# An antibody Fv against the EexN family lipoprotein of Serratia fonticola

Target sequence: MKLKVMLLIISSILISGCGEEEVKSKQWWIEHPEETVNKYLECKKSGKDTPNCRNISDASIHLSKIHEPMKRIAKEEADKIKKDRGL

Starting Fv, with VH and VL each numbered sequentially: VH: QVQLVQSGAEVKKPGSSVKVSCKASGGSFSKSLIGWVRQAPGQGLEWVGSVIPLWGRKNYARKFQGRVTITADKSSNIAYMELTSLRFEDTAVYYCARGRGLGDSILANGLYSAMEVWGQGTTVTVSS VL: QSALTQPPSASGSPGQSVTISCTGTYNDDGDFDFVSWYQQHAGKVPKLMIFEVSKRASGVPDRFSGSKSGNTASLTVSGLQAEDEADYYCSSYDEDDQRIVFGGGTKLTVL

Predicted structure:
């Protein structure tokens, strides 16, 4: 009984210590464009350098050529730069 | 004060690979665009590709797609350009250059990218 | 490389003005808002002269000016001096491919 309780405590600690999100491949993000849009905006806001943010950076470049919501985000970013610089 | 210092000259055989380094000092490395430009003897400037170090975001000129890998190491402030399957026509001076930072505009990575700071160049000679 | 077209050469006498053109494919509004110009003397690294169409880089004399009209950007060098003899490259951002492109270059000769 005490040994089972210790195992549960260790499992709980390990679960809490592994609060990092599951890493998904570039190809997975390309195949899930709606999730990629959401993750891209999250990564952009946080500025964190994580494996998923690296993978969605590559995926978002690909999707910005073929997926309308991502294409719109790319255009909005470009337009904001022009406006901020008086162009 | 931003400075870019490149690795030394290389002599390579056809079919081999070369990896040129570009160490940046001063300024923000993470959100800057690090571009690679080459110039063959007597020829014009030719864009090879770029990286934004933050997420390793890359763009390659279509001509080099499949042969070039551009990377950055944020912890050392070093960018790399690797060119594989070298041909005689890859003989050139390879420059790294730094463009302005993009702020929060990550997908629009070329729009601020006047190359303000240039490395000294790395001569790569491909000969048998 | 992309379709940025420059004349291969230009020339002028000391004190004159010379204009170098850079013409892109006319297929997107605003493609030329981020045109840059680089000077390269023989055996030297390129130097940024003009960015964002008309802004001079630090230390560039005001006799260098840039402009655009439609899909054509121009570099004008007034009060031409012997030291202005160099190769000049335009560059722009290709929004469709999200990368930088260079023109073929113009050799400016001071007569």
């Amino acid at each position: 009984m005490k040994l089972k309780v210790m195992l549960l405590i260790i499992s709980s600690i390990l679960i809490s210590g592994c609060g990092e999100e599951e890493v998904k491949s570039k190809q997975w993000w390309i195949e899930h464009p709606e999730e990629t849009v959401n993750k891209y905006l999250e990564c952009k806001k946080s500025g964190k350098d994580t494996p998923n943010c690296r993978n969605i950076s590559d995926a978002s470049i690909h999707l910005s050529k073929i997926h309308e919501p991502m294409k719109r985000i790319a255009k909005e970013e470009a337009d904001k730069i022009k406006k901020d610089r008086g162009l | 004060q931003v400075q870019l210092v490149q690795s030394g000259a290389e002599v390579k055989k056809p079919g081999s690979s070369v990896k040129v380094s570009c160490k940046a000092s001063g300024g923000s490395f993470s959100k800057s665009l690090i571009g690679w430009v080459r110039q063959a003897p007597g020829q014009g400037l030719e864009w090879v590709g770029s990286v934004i170090p933050l997420w390793g975001r890359k763009n390659y000129a279509r001509k080099f797609q499949g042969r070039v890998t551009i990377t950055a190491d944020k912890s050392s402030n070093i960018a790399y350009m690797e060119l594989t399957s070298l041909r005689f026509e890859d003989t050139a001076v390879y420059y790294c250059a730094r463009g302005r930072g993009l702020g929060d505009s990550i997908l629009a990575n070329g729009l601020y990218s006047a190359m303000e700071v240039w490395g000294q160049g790395t001569t790569v000679t491909v000969s048998s | 490389q992309s379709a940025l077209t420059q004349p291969p050469s230009a020339s002028g006498s000391p004190g004159q003005s010379v204009t170098i053109s850079c013409t892109g494919t006319y297929n997107d509004d605003g493609d030329f808002d981020f045109v840059s110009w680089y000077q390269q003397h023989a055996g030297k690294v390129p130097k940024l002269m003009i960015f964002e169409v008309s802004k001079r880089a630090s230390g560039v004399p005001d006799r260098f000016s840039g402009s655009k009209s439609g899909n054509t950007a121009s570099l004008t060098v007034s009060g031409l001096q012997a030291e202005d003899e160099a190769d000049y490259y335009c560059s722009s951002y290709d929004e469709d491919d999200q990368r930088i492109v260079f023109g073929g270059g113009t050799k400016l000769t001071v007569l």

All structures and binding effects described here come from computation, not from measurement.

## CDR-H2 and CDR-H3

Round 1 makes three VH substitutions: L to I at position 54, I to F at 106 and G to L at 110. L54 in CDR-H2 grazes target G47, D49 and R54. In CDR-H3, the I106 backbone hydrogen-bonds to target E77, and G110 has no stable partner. The variant underperforms the starting design in silico. No reliable pose emerges to show why, and the start remains the reference.

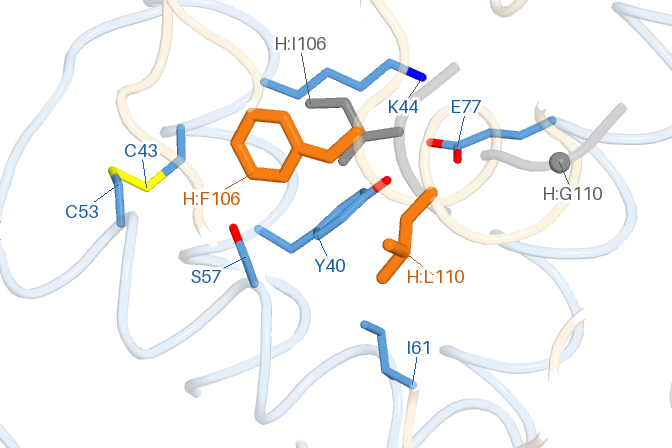
VH I to F at 106 and G to L at 110 near target Y40, S57, I61 and E77, with old side chains gray, new ones orange and target residues blue. Dashes in these pictures mark polar contacts in a single prediction; a bond that most other predictions lack is treated as absent in the text.

Round 2 changes VH W to Y at position 55, VH R to K at 100 and VL G to D at 30. W55 lies against target C43, K44, D49, C53, R54 and S57, R100 sits near the like-charged target R85, and G30 brushes target K82. Predicted binding is essentially unchanged, so the reference stays. Y55 covers less surface but hydrogen-bonds to the target C43 backbone, while K100 hardly reaches target R85 and D30 finds no partner. Small gains and losses may cancel.

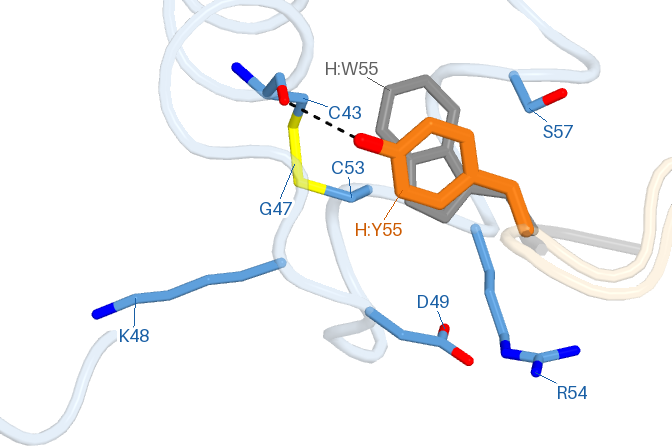
VH W to Y at 55, beside target C43, D49, C53 and R54.

Round 3 changes VH L to V at position 54, S to Y at 105 and Y to F at 112. L54 is peripheral, while CDR-H3 residues S105 and Y112 both touch target I81, and Y112 also meets target R85. This Fv is expected to be a weaker binder and is dropped. Its placement is too uncertain to identify a cause.

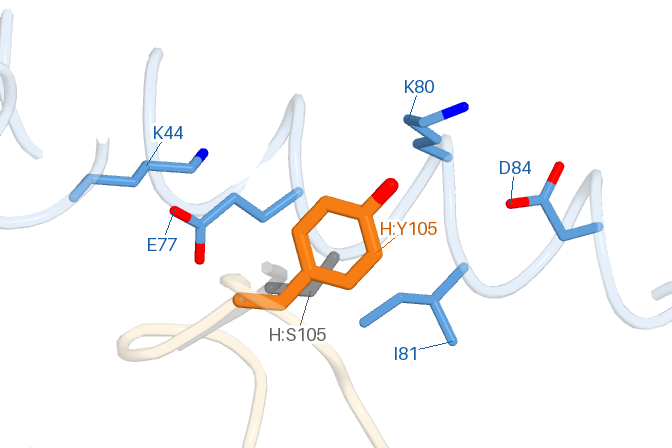
VH S to Y at 105, near target E77, K80 and I81.

Round 4 combines VH L to I at position 54, R to Y at 57 and G to E at 101. R57 rests on target I61, L54 makes only glancing contacts, and G101 makes no lasting ones. The modelled interface improves, and this becomes the reference. Y57 covers target S57 and I61, E101 forms a salt bridge with target R85, and I54 has no steady contact. An aromatic ring on a nonpolar patch and an acid beside an arginine are both plausible contributors.

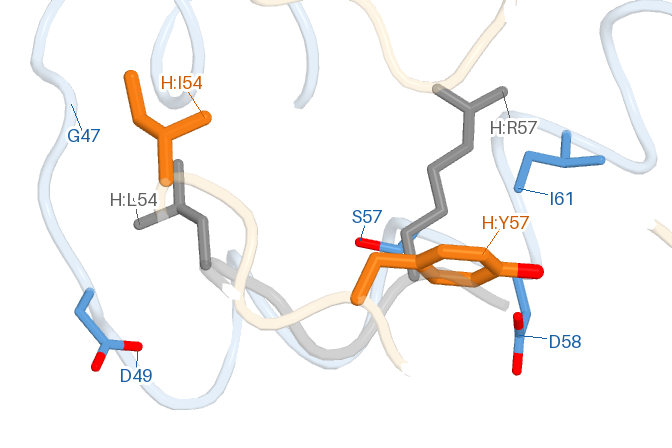
VH R to Y at 57 and L to I at 54, with target D49, S57 and I61.

## The contacts around target I61, E77 and R85

Round 5 changes VH I to T at position 106, VL F to L at 51 and VL E to P at 52. I106 now nestles against target Y40, S57 and I61. F51 skims target R85, with which E52 forms a salt bridge. The set is predicted to diminish binding sharply and is discarded. There is no dependable pose, but losing both nonpolar surface and a charge pair could be responsible.

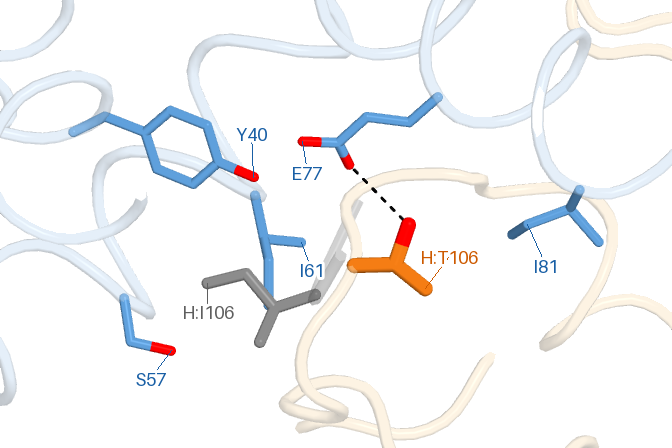
VH I to T at 106, near target Y40, S57 and I61.

Round 6 pairs VH I to F at position 106 with VL Q to D at 98, in CDR-L3. Both original residues touch target I61. The pair underperforms badly in silico and is not kept. The model cannot place the Fv with confidence, leaving the two effects unresolved.

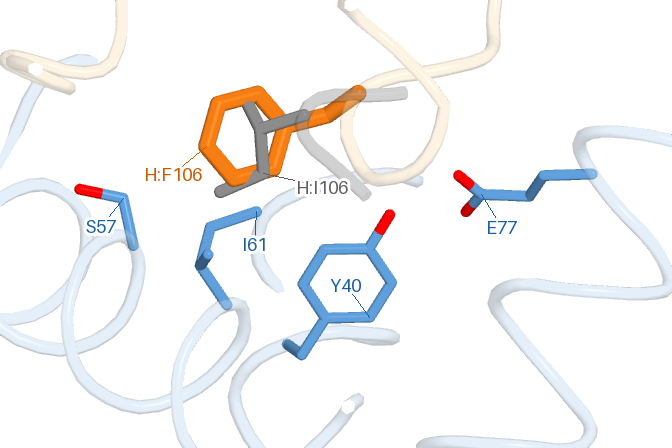
VH I to F at 106, among target Y40, S57, I61 and E77.

Round 7 changes VH Y to A at position 57, E to T at 101 and Y to F at 112. The old residues contact target S57 and I61, R85, and I81, respectively. The modelled interface deteriorates severely, and the reference holds. The Fv shifts, A57 scarcely reaches the helix and T101 loses the salt bridge, although F112 still meets target I81. Removing the ring and acid gained in round 4 is the likely cost.

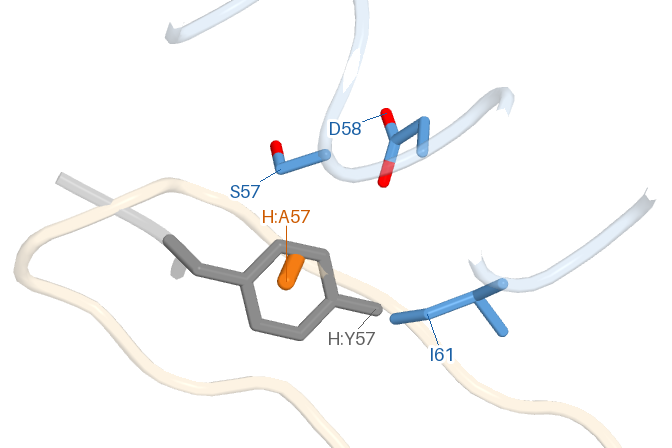
VH Y to A at 57, opposite target S57, D58 and I61.

Round 8 changes VH Y to K at position 57, S to Y at 105 and L to R at 111. Y57 covers target S57 and I61, S105 hydrogen-bonds to target E77, and L111 lies along target A78, I81 and K82. A much weaker binder is expected, so none is retained. No trustworthy pose results, though two positive charges on largely nonpolar contacts may be a poor fit.

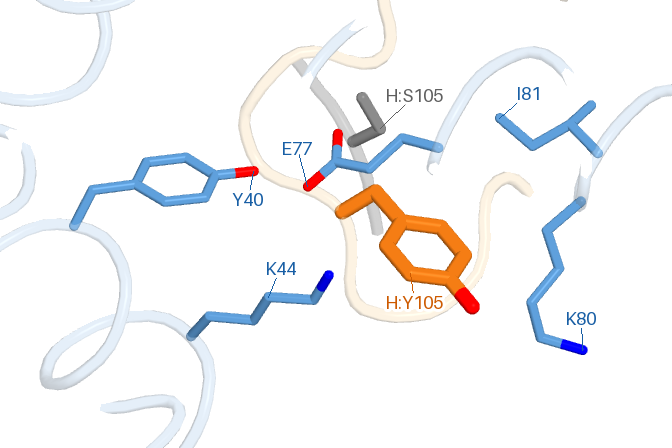
VH S to Y at 105, near target K44, E77 and I81.

Round 9 changes VH E to M at position 101, S to L at 105 and I to V at 106. E101 pairs with target R85, S105 bonds to target E77, and I106 touches target Y40, S57 and I61. The changes are predicted to diminish binding and are set aside. M101 has no stable partner, L105 meets target Y40 and K44 instead, and the shorter V106 loses target Y40. The new nonpolar contacts apparently do not repay the lost polar ones.

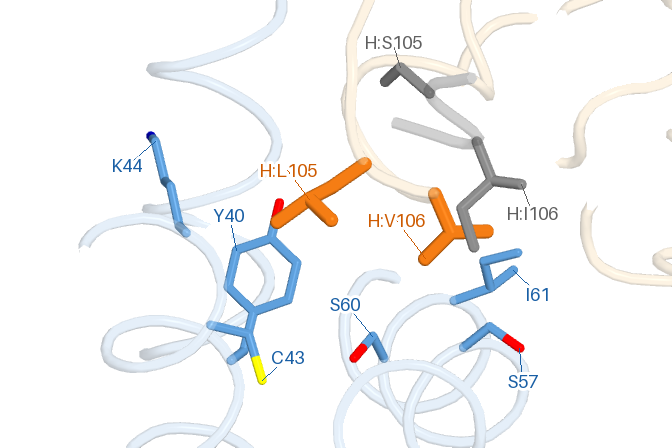
VH S to L at 105 and I to V at 106 near target Y40, K44, S57 and I61, with the old binder laid onto the new pose.

## CDR-H3 and CDR-L3 along the target helices

Round 10 changes VH D to E at position 104, L to I at 111 and Y to K at 112. D104 forms a salt bridge with target K44, while L111 and Y112 share target I81. In silico, the variant greatly underperforms the reference, which stays. With no credible pose, one can only suspect that lysine suits that nonpolar contact poorly.

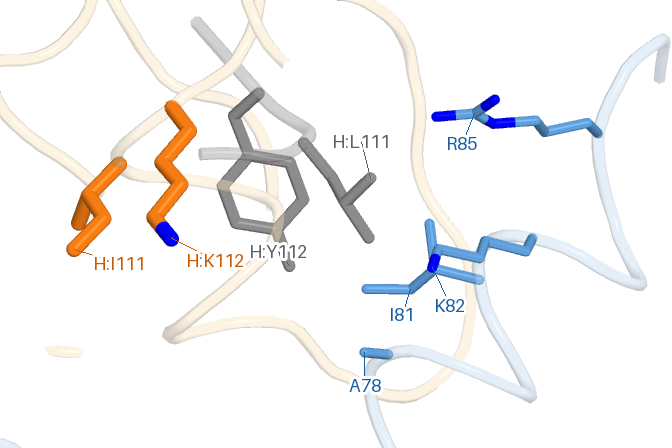
VH L to I at 111 and Y to K at 112 near target A78, I81 and K82, with the variant laid onto the earlier design's pose.

Round 11 changes VH I to F at position 106 and Y to L at 112. I106 sits against target Y40, S57 and I61, and Y112 against target I81. The pair is predicted to boost binding substantially and becomes the reference. F106 presses on target Y40 and makes backbone hydrogen bonds with target Y40 and E77, while L112 keeps the I81 contact. The loop may be better seated, although VH S105 loses its hydrogen bond. Since F106 also appears in rounds 1 and 6, its value seems to depend on the accompanying residues.

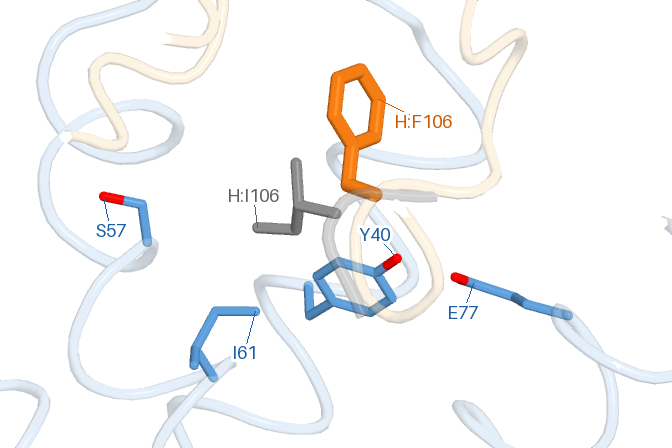
VH I to F at 106, with target Y40, S57, I61 and E77.

Round 12 changes VH L to E at position 107 and VL D to E at 96. L107 is surrounded by target Y40, S60, I61, M70, I73, A74 and E77, and D96 has a backbone hydrogen bond with target K65. The result is expected to be a far weaker binder and is rejected. No pose is reliable, but burying an acid in a mostly hydrophobic pocket beside target E77 is probably costly.

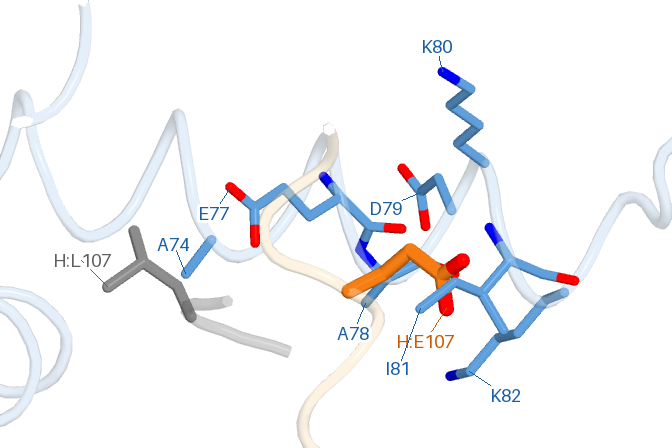
VH L to E at 107 near target A74, E77 and A78, with the variant laid onto the earlier design's pose.

Round 13 changes VH A to G at position 108, VL D to E at 96 and VL Q to D at 98. A108 fits against target E77 and A78, D96 bonds to target K65, and Q98 touches target I61. The modelled interface deteriorates markedly, leaving the reference in place. G108 keeps only its backbone bond to target E77, and E96 loses its hydrogen bond, though D98 gains a salt bridge with target K65. The lost methyl contact and a looser loop may contribute.

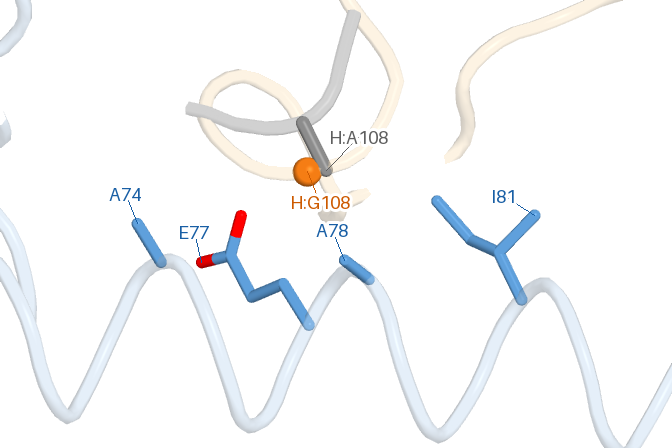
VH A to G at 108, facing target E77 and A78.

## The target S57–I61 face and its surroundings

Round 14 changes VH W to Y at position 55, VH N to Y at 109 and VL Q to D at 98. W55 now spans target Y40, S57, S60 and I61. N109 just reaches target I61, on which Q98 rests. This design outperforms the reference in silico and replaces it. Y55 makes a backbone hydrogen bond with target S57, D98 only grazes target I61, and Y109 packs against it, as VH F106 now does too. Aromatic enclosure of that isoleucine may explain the gain, but no substitution is isolated.

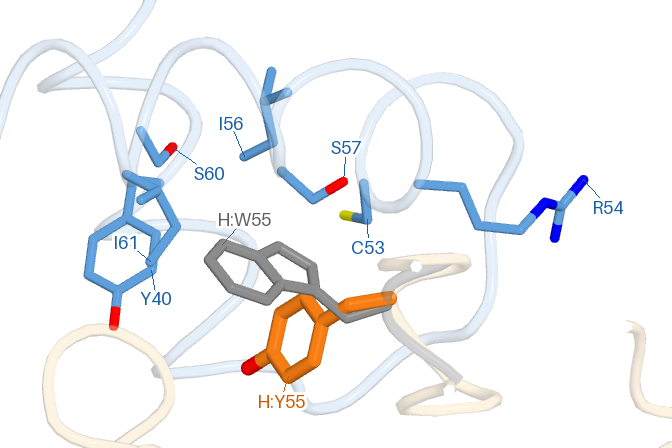
VH W to Y at 55, near target Y40, S57, S60 and I61.

Round 15 changes VH D to Q at position 104, L to M at 107 and Y to V at 109. D104 forms salt bridges with target K44 and K80, L107 fills its pocket, and Y109 covers target I61. Together they are predicted to diminish binding steeply and are abandoned. The pose is uncertain, but the lost charge and reshaped nonpolar contacts are all suspects.

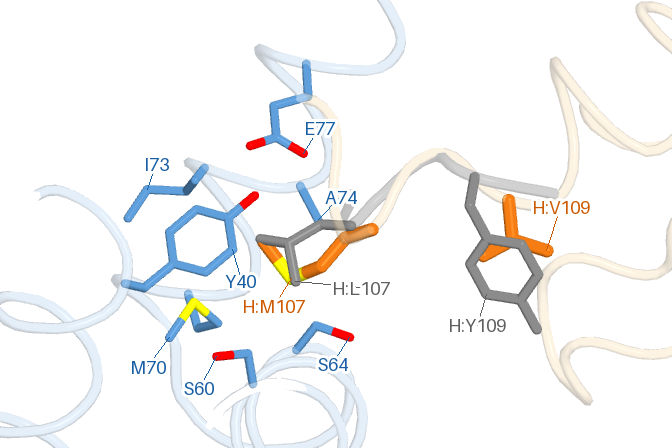
VH L to M at 107 and Y to V at 109, with target Y40, S60, M70 and I73.

Round 16 changes VH I to T at position 54, VL D to E at 33 and VL Y to D at 93. I54 touches target D49, D33 pairs with target K82, and Y93 has no consistent target contact. The variant underperforms by a wide margin in silico and is not adopted. T54 makes only faint contact, E33 keeps the salt bridge and D93 remains unengaged. These modest differences hardly explain the drop, though VH D104 and L107 also lose bonds to target K44 and Y40, suggesting an indirect disturbance of CDR-H3.

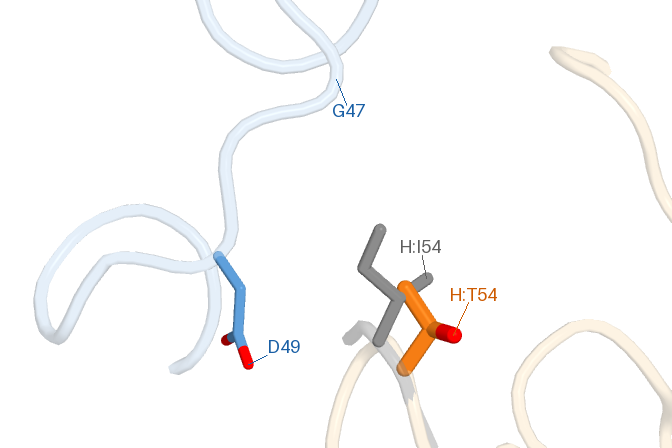
VH I to T at 54, beside target G47 and D49.

Round 17 changes VH Y to E at position 57, VH L to F at 107 and VL D to N at 98. Y57 lies on target S57, D58 and I61, L107 occupies the pocket, and D98 brushes target I61. A considerably weaker binder is expected, and the reference stands. Without a dependable pose, repulsion from target D58 and crowding of the pocket remain conjectures.

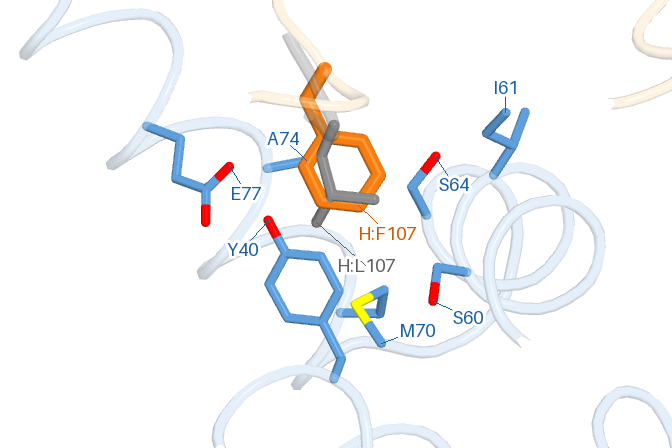
VH L to F at 107, among target Y40, I61, M70 and A74.

## The whole interface

The best design comes from round 14 and carries VH I54, Y55, Y57, E101, F106, Y109 and L112, plus VL D98. Its interface is confidently modelled, and it is expected to be a much stronger binder than the start.

Its sequence is: VH: QVQLVQSGAEVKKPGSSVKVSCKASGGSFSKSLIGWVRQAPGQGLEWVGSVIPIYGYKNYARKFQGRVTITADKSSNIAYMELTSLRFEDTAVYYCARGRELGDSFLAYGLLSAMEVWGQGTTVTVSS VL: QSALTQPPSASGSPGQSVTISCTGTYNDDGDFDFVSWYQQHAGKVPKLMIFEVSKRASGVPDRFSGSKSGNTASLTVSGLQAEDEADYYCSSYDEDDDRIVFGGGTKLTVL

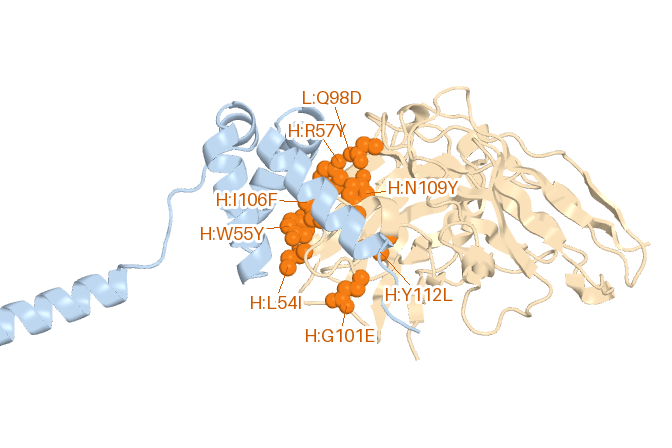
The final complex, with the target pale blue, the binder pale orange and side chains that differ from the start as orange spheres.

The predictions favor a hydrophobic CDR-H3 tip, with leucine at VH 107 in the pocket lined by target Y40, I61, M70, I73 and A74, and the backbone of VH 106–108 bonded to target E77. They favor aromatics at VH 57, 106 and 109 around target I61, small residues at VH 105 and 108, and leucines at VH 111 and 112 against target I81. At the rim, acids suit the target's lysines: VH D104 meets K44 and K80, and VL D33 meets K82. VH E101 is carried along, but its bridge to target R85 is not among the final contacts.

The predictions argue against replacing VH L107, removing the ring at VH 57, enlarging VH S105, or putting positive charges at VH 111 and 112. Because every round changes several residues, these preferences are best read as belonging to combinations.